Designing a minibinder against the RecR Toprim domain

The target is the Toprim domain of recombination protein RecR from Rhodopirellula baltica: TRLCVVEQPRDLLSLDASGVYSGLYHVLLGRIAPLDGITPDQLTIDSLVERVRTGNFSEIIMATNPTVEGDGTSLYLSNLMQEFPVEITRLARGIT

The starting binder has 64 residues: SIDDLLAGLSPDLREQFEEMLELAAEDPRYARILRRAVRGQVADTENDPIIQAIFQALLRALQQ

Every structure and every verdict on binding here comes from computation, with no experimental measurement behind it.

In the starting model, binder helix 2 sets M20 against target P9, pairs E19 with target R10 in a salt bridge, and rests L13 on target L29. Along helix 3, Y30 meets the target's own L13, I33 meets target D16, and A37 lies against target L12 and Y25, while Q41 hydrogen-bonds to target H26 and the V27 backbone. In the following loop, D44 forms a salt bridge with target R51, and T45 touches target S47 and R51. Helix 4 places I51 on target T44 and F55 on target L29.

Substitutions always refer to the binder. Each candidate is made from, and compared with, the best design so far, called the parent sequence.

Candidate 1. How does predicted affinity change with E19Q, I33Y and T45H? Result: It falls sharply, and the parent sequence stays. Glutamine lacks the charge that pairs E19 with target R10, while bulky rings replace the side chains against target D16, S47 and R51. Lost attraction or crowding could be responsible, but the model finds no reliable placement for this binder.

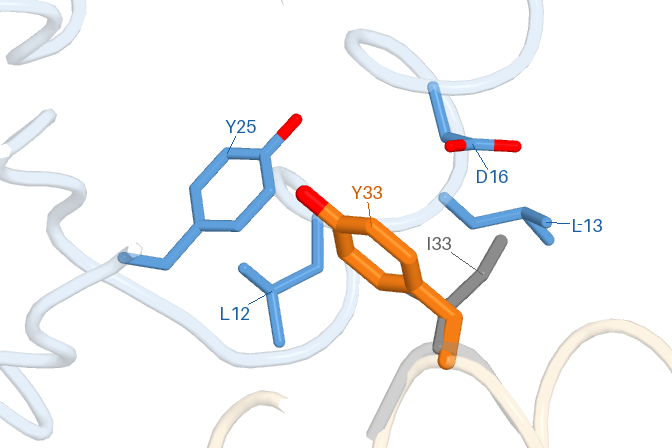
I33Y, overlaid on the parent's pose near target L12, L13, D16 and Y25, with the old side chain gray, the new one orange and the target's residues blue. Throughout, dashed lines are the polar contacts of just the one model drawn; the text follows the consensus of the predictions, so the two can differ.

Candidate 2. Can N47Q, D48S and F55I be regarded as beneficial for engaging the target? Result: No, together they are predicted to be detrimental. Binder N47 and D48 only graze the target around S47, whereas F55 lies against target L29. Isoleucine may cover that leucine less well than a broad ring does, though the new contacts are too uncertain to tell.

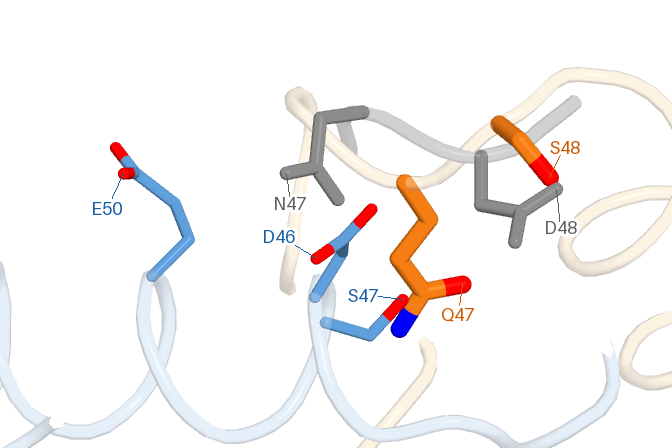
N47Q and D48S, overlaid on the parent's pose beside target D46, S47 and E50.

Candidate 3. Which direction does predicted affinity move with Q16N? Result: Downward. Binder Q16 just reaches target Q8 and P9, and asparagine carries the same amide on a chain one carbon shorter. Reach may therefore matter, but such faint contacts explain little, and no dependable complex emerges for comparison.

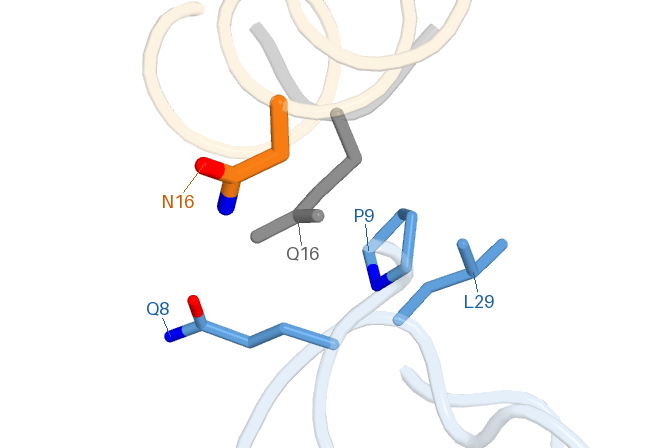
Q16N, superimposed on the parent's pose with target Q8, P9 and L29.

Candidate 4. In what direction, if any, would A37Q move binding? Result: Downward, by the prediction. The small methyl group of binder A37 nestles against target L12 and Y25. A long polar side chain needs both room and hydrogen-bond partners, which this parent sequence may not position it to find. The modelled binder has no settled position.

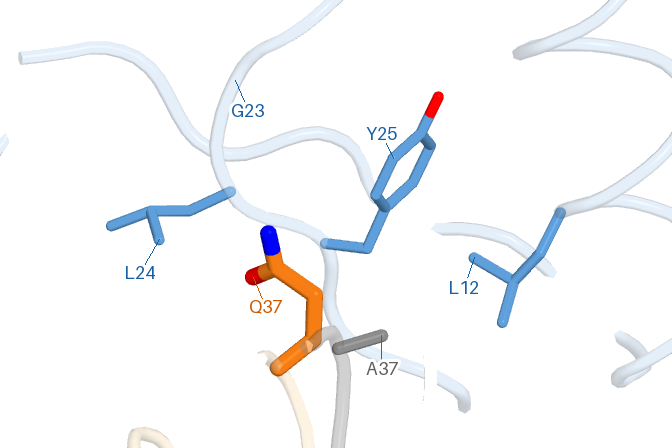
A37Q, overlaid on the parent's pose among target L12, G23, L24 and Y25.

Candidate 5. What happens to predicted affinity with D12E, R36F and F55D? Result: It falls. Binder D12 has no consistent partner, and R36 merely brushes target S22. F55D is the likeliest culprit, since it puts a charge where a nonpolar ring covers target L29, but with three substitutions and an uncertain placement, that remains an inference.

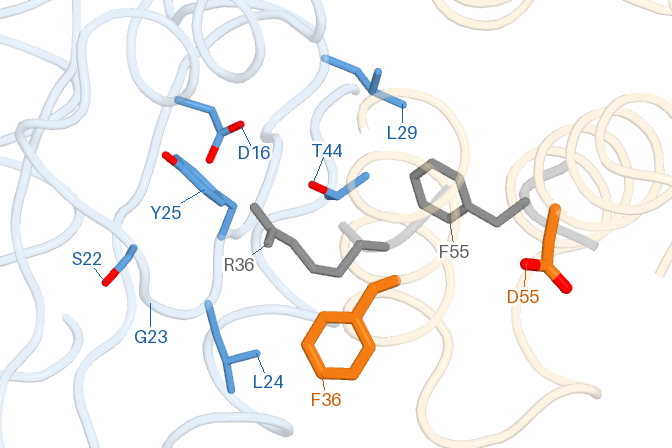
R36F and F55D, with target residues including S22, L29 and T44.

Candidate 6. Do A37V, D44E and N47H benefit engagement of the target? Result: No, predicted binding weakens. Valine adds branched bulk beside target L12 and Y25, glutamate lengthens the acid paired with target R51, and histidine alters a glancing contact with target S47 and E50. Keeping a charge need not preserve a salt bridge's geometry, although no trustworthy complex shows which change matters.

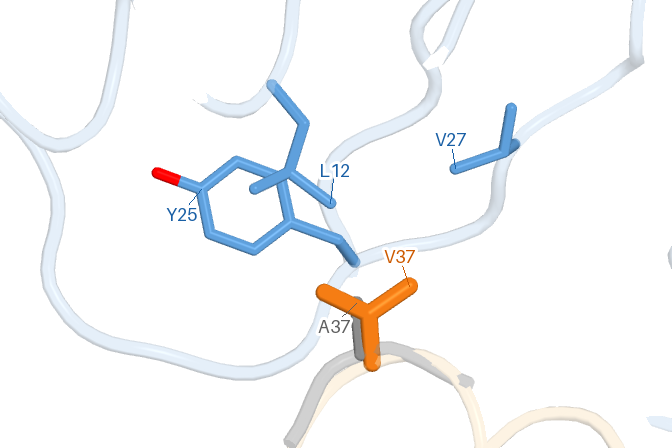
A37V beside target L12, Y25 and V27.

Candidate 7. Which way does expected affinity move with L13S, R29I and Q41L? Result: Downward. Serine offers little nonpolar surface to target L29, and a leucine side chain cannot make Q41's hydrogen bonds to target H26 and V27. Binder R29 has no stable contact, so the other two substitutions seem likelier to explain why this candidate fails to dock convincingly.

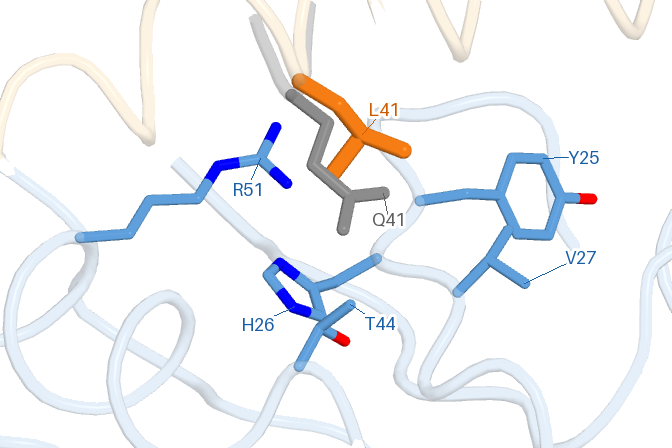
Q41L, superimposed on the parent's pose near target Y25, H26 and V27.

Candidate 8. Where, if anywhere, would E19G, Y30F and I33V take predicted binding? Result: Downward, so the starting design remains the parent sequence. Glycine gives up the salt bridge to target R10 and tends to loosen helices. The other substitutions trim side chains that meet target L13 and D16. The resulting arrangement is uncertain, and these effects cannot be separated.

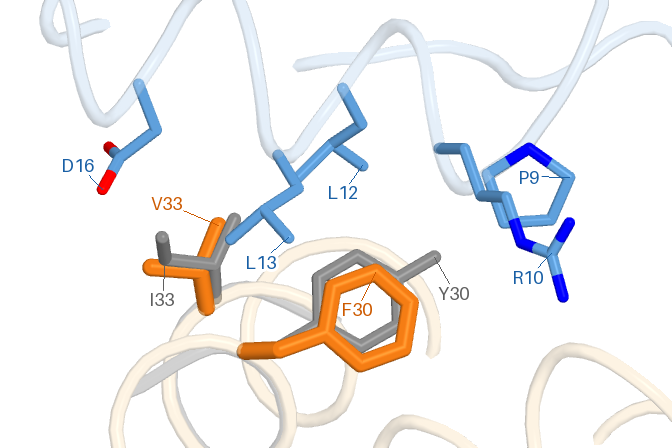
Y30F and I33V, with target P9, R10, L12, L13 and D16.

Candidate 9. How does predicted affinity respond to M20F, A37Q and D44Y? Result: It rises greatly, and this becomes the parent sequence. Binder F20 keeps the contact with target P9 and also reaches V27. Q37 lies against target L12, L24 and Y25 and hydrogen-bonds to the G23 and Y25 backbone. Y44 gives up the salt bridge but spreads across target S47, E50 and R51. The binder shifts, so that E19 engages target P9 and R10 more fully, while T45 eases off target S47 and I51 off target T44. Recall that A37Q alone lowers predicted affinity. Its companions may let it find those backbone partners, but the credit belongs to the three together.

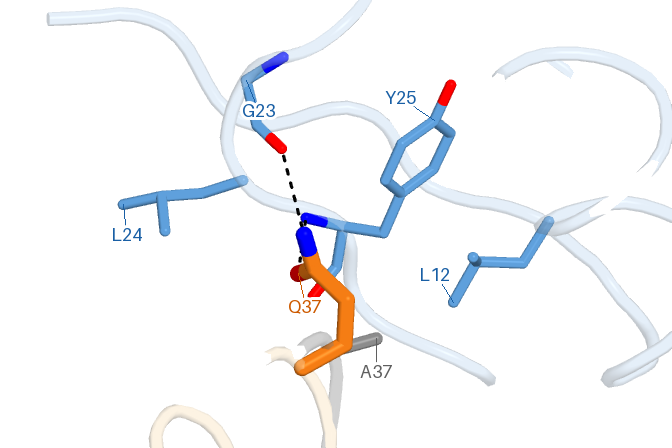
A37Q among target L12, G23, L24 and Y25.

Candidate 10. Can F20L be counted as beneficial? Result: No, it is detrimental to predicted binding, and F20 stays. Leucine touches target P9 and L13 but misses V27. Binder Q16 also leaves target L29, and E19 loses its contact with target P9 and its bond to the R10 backbone. New contacts, including a salt bridge from binder D12 to target R10, apparently do not compensate. The larger ring probably fills this nonpolar patch better.

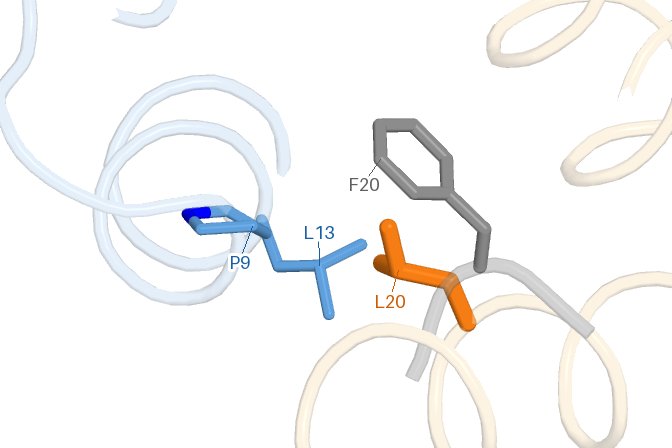
F20L near target P9 and L13, with the old binder overlaid on the new pose.

Candidate 11. Which direction does computed affinity move with Q41Y? Result: Steeply downward. Binder Q41 rests on target H26 and hydrogen-bonds both to it and to the V27 backbone. An amide has separate donor and acceptor groups, a geometry that bulky tyrosine probably cannot reproduce. This substitution alone leaves the model without a credible complex.

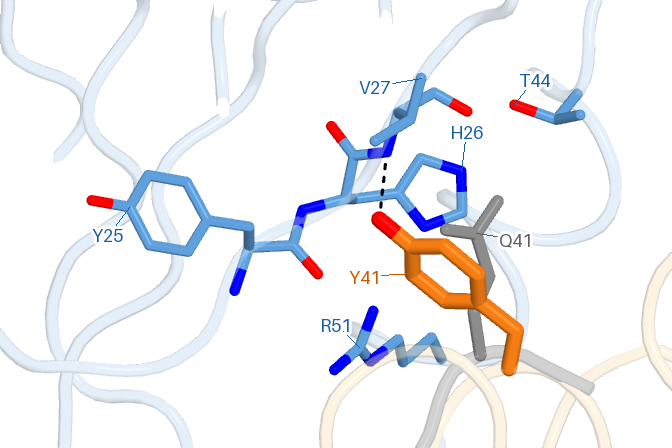
Q41Y, with target Y25, H26, V27, T44 and R51.

Candidate 12. In what direction, if any, would F20L, L23S and Y44S move predicted binding? Result: Far downward. All three shrink side chains that cover the target: F20 over target P9 and V27, L23 over target P9, R10 and L13, and Y44 over target S47, E50 and R51. No clear binding position survives. F20L is already unfavorable alone, and the serines plausibly cost further buried surface.

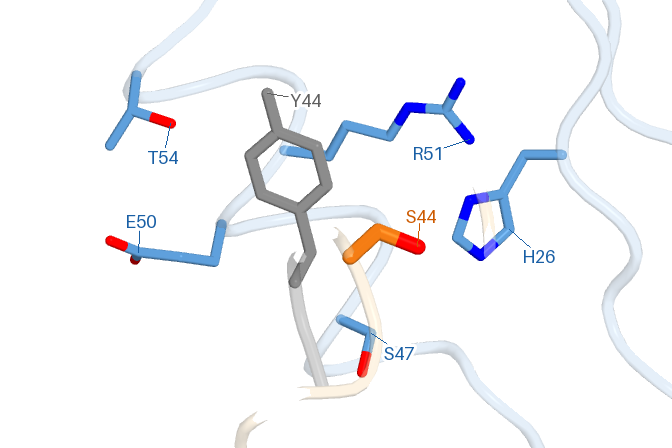
Y44S, with target H26, S47, E50, R51 and T54.

Candidate 13. What change in predicted affinity follows G8R, Q16N and Y44P? Result: It falls sharply. Binder G8 has no regular partner, but Q16 now hydrogen-bonds to target Q8 and leans on L29, so shortening it may be costly. Proline removes the ring beside target R51 and constrains the binder's loop. The new contacts cannot be assigned reliably.

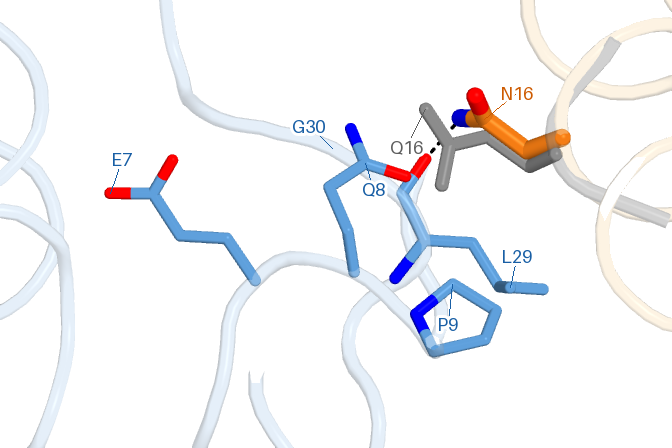
Q16N among target E7, Q8, P9, L29 and G30.

Candidate 14. Can D48Q be regarded as beneficial for engaging the target? Result: Yes, the predicted benefit is large, and Q48 joins the parent sequence. Binder D48 has no lasting contact, whereas glutamine hydrogen-bonds to the backbone of target L43, D46 and S47 and to the S47 side chain, and lies against T44 and D46. Binder N47 also engages target D46, and I51 returns to target T44. A few contacts lapse, including binder F17 with target L29 and Y44 with target S47. A longer, neutral amide probably suits this spot because it can donate hydrogen bonds and avoids repulsion from target D46.

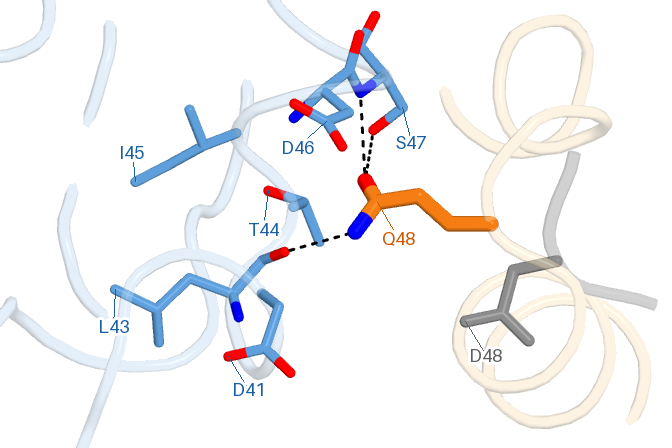
D48Q, with target D41, L43, T44, I45, D46 and S47.

Candidate 15. Which way does predicted affinity move with Q16N, G40E and E46K? Result: Downward. Binder N16 still touches target L29, but bonds to its backbone in place of target Q8. E40 only skims target L24 and R51, and position 46 remains unengaged. Meanwhile binder Q37 loses its backbone hydrogen bonds and its packing against target Y25, so part of the cost may arise away from the substituted positions.

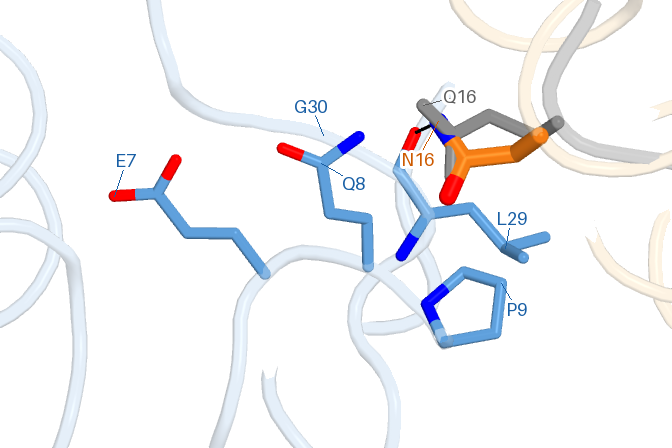
Q16N beside target Q8, L29 and their neighbors.

Candidate 16. In what direction, if any, would S10A, Q16N and T45A move modelled binding? Result: Far downward. Binder positions 10 and 45 brush target Q42 and S47, respectively, both before and after. N16 again exchanges the bond to target Q8 for one to the L29 backbone. That exchange may contribute, but the contacts do not explain so large a drop.

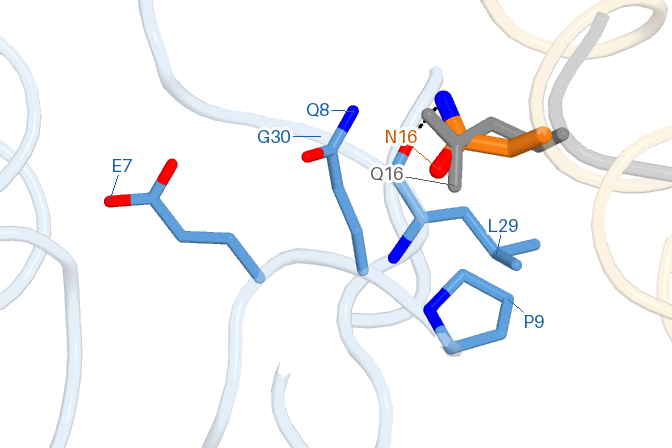
Q16N, with target E7, Q8, P9, L29 and G30.

Candidate 17. How does predicted affinity change with L13F, L23M and Y44W? Result: It falls steeply, and the parent sequence is kept. Binder F13 still meets target L29, and W44 extends from target R51 to E50 and T54. However, binder M23 and E19 lose target P9, F20 loses target V27, and Q16 shifts its packing from target L29 to Q8. The substitutions may unseat helix 2, outweighing tryptophan's wider reach.

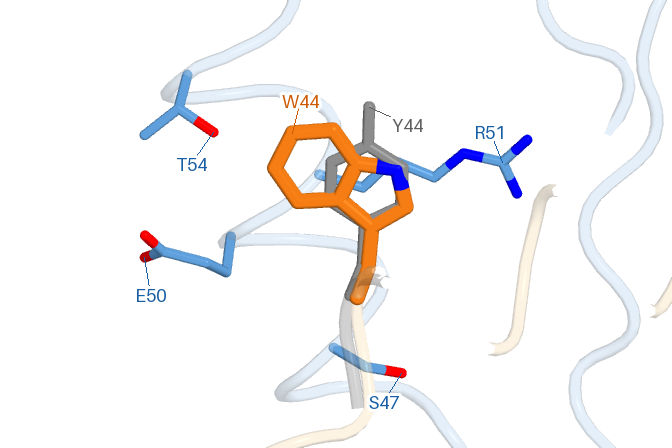
Y44W beside target S47, E50, R51 and T54.

The best design overall is candidate 14, which carries M20F, A37Q, D44Y and D48Q and is predicted to bind far better than the start, in a confidently modelled complex: SIDDLLAGLSPDLREQFEEFLELAAEDPRYARILRRQVRGQVAYTENQPIIQAIFQALLRALQQ

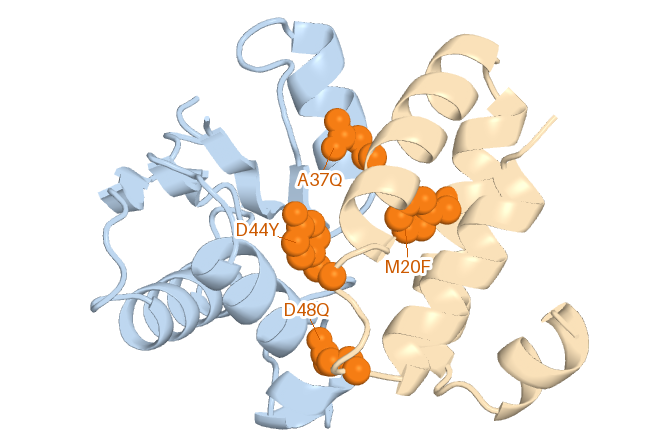
The whole final complex, with the target pale blue, the binder pale orange and the side chains that differ from the start as orange spheres.

What, then, does this target want from a binder? The predictions favor well-fitted nonpolar cover for target P9, L13, V27 and L29. Binder F20, preferred over leucine, spans target P9 and V27. Binder L23, Y30, I33 and L34 gather around target L13, and binder L13 and F55 cover target L29. Alongside them, acidic E19 pairs with target R10 and aromatic Y44 rests on target R51, though neither is tested alone.

The predictions also favor glutamine at four binder positions: Q16 for target Q8, Q37 for the target backbone at G23 and Y25, Q41 for target H26 and V27, and Q48 for target L43, D46 and S47. Single substitutions support the choices at 16, 41 and 48, while Q37 is favored only as part of the set introduced with F20 and Y44.

They argue against shortening binder Q16, putting tyrosine at 41 or leaving aspartate at 48. Combinations that put small polar or charged residues at the nonpolar contacts also fare poorly, as does added bulk when it comes with lost contacts along helix 2.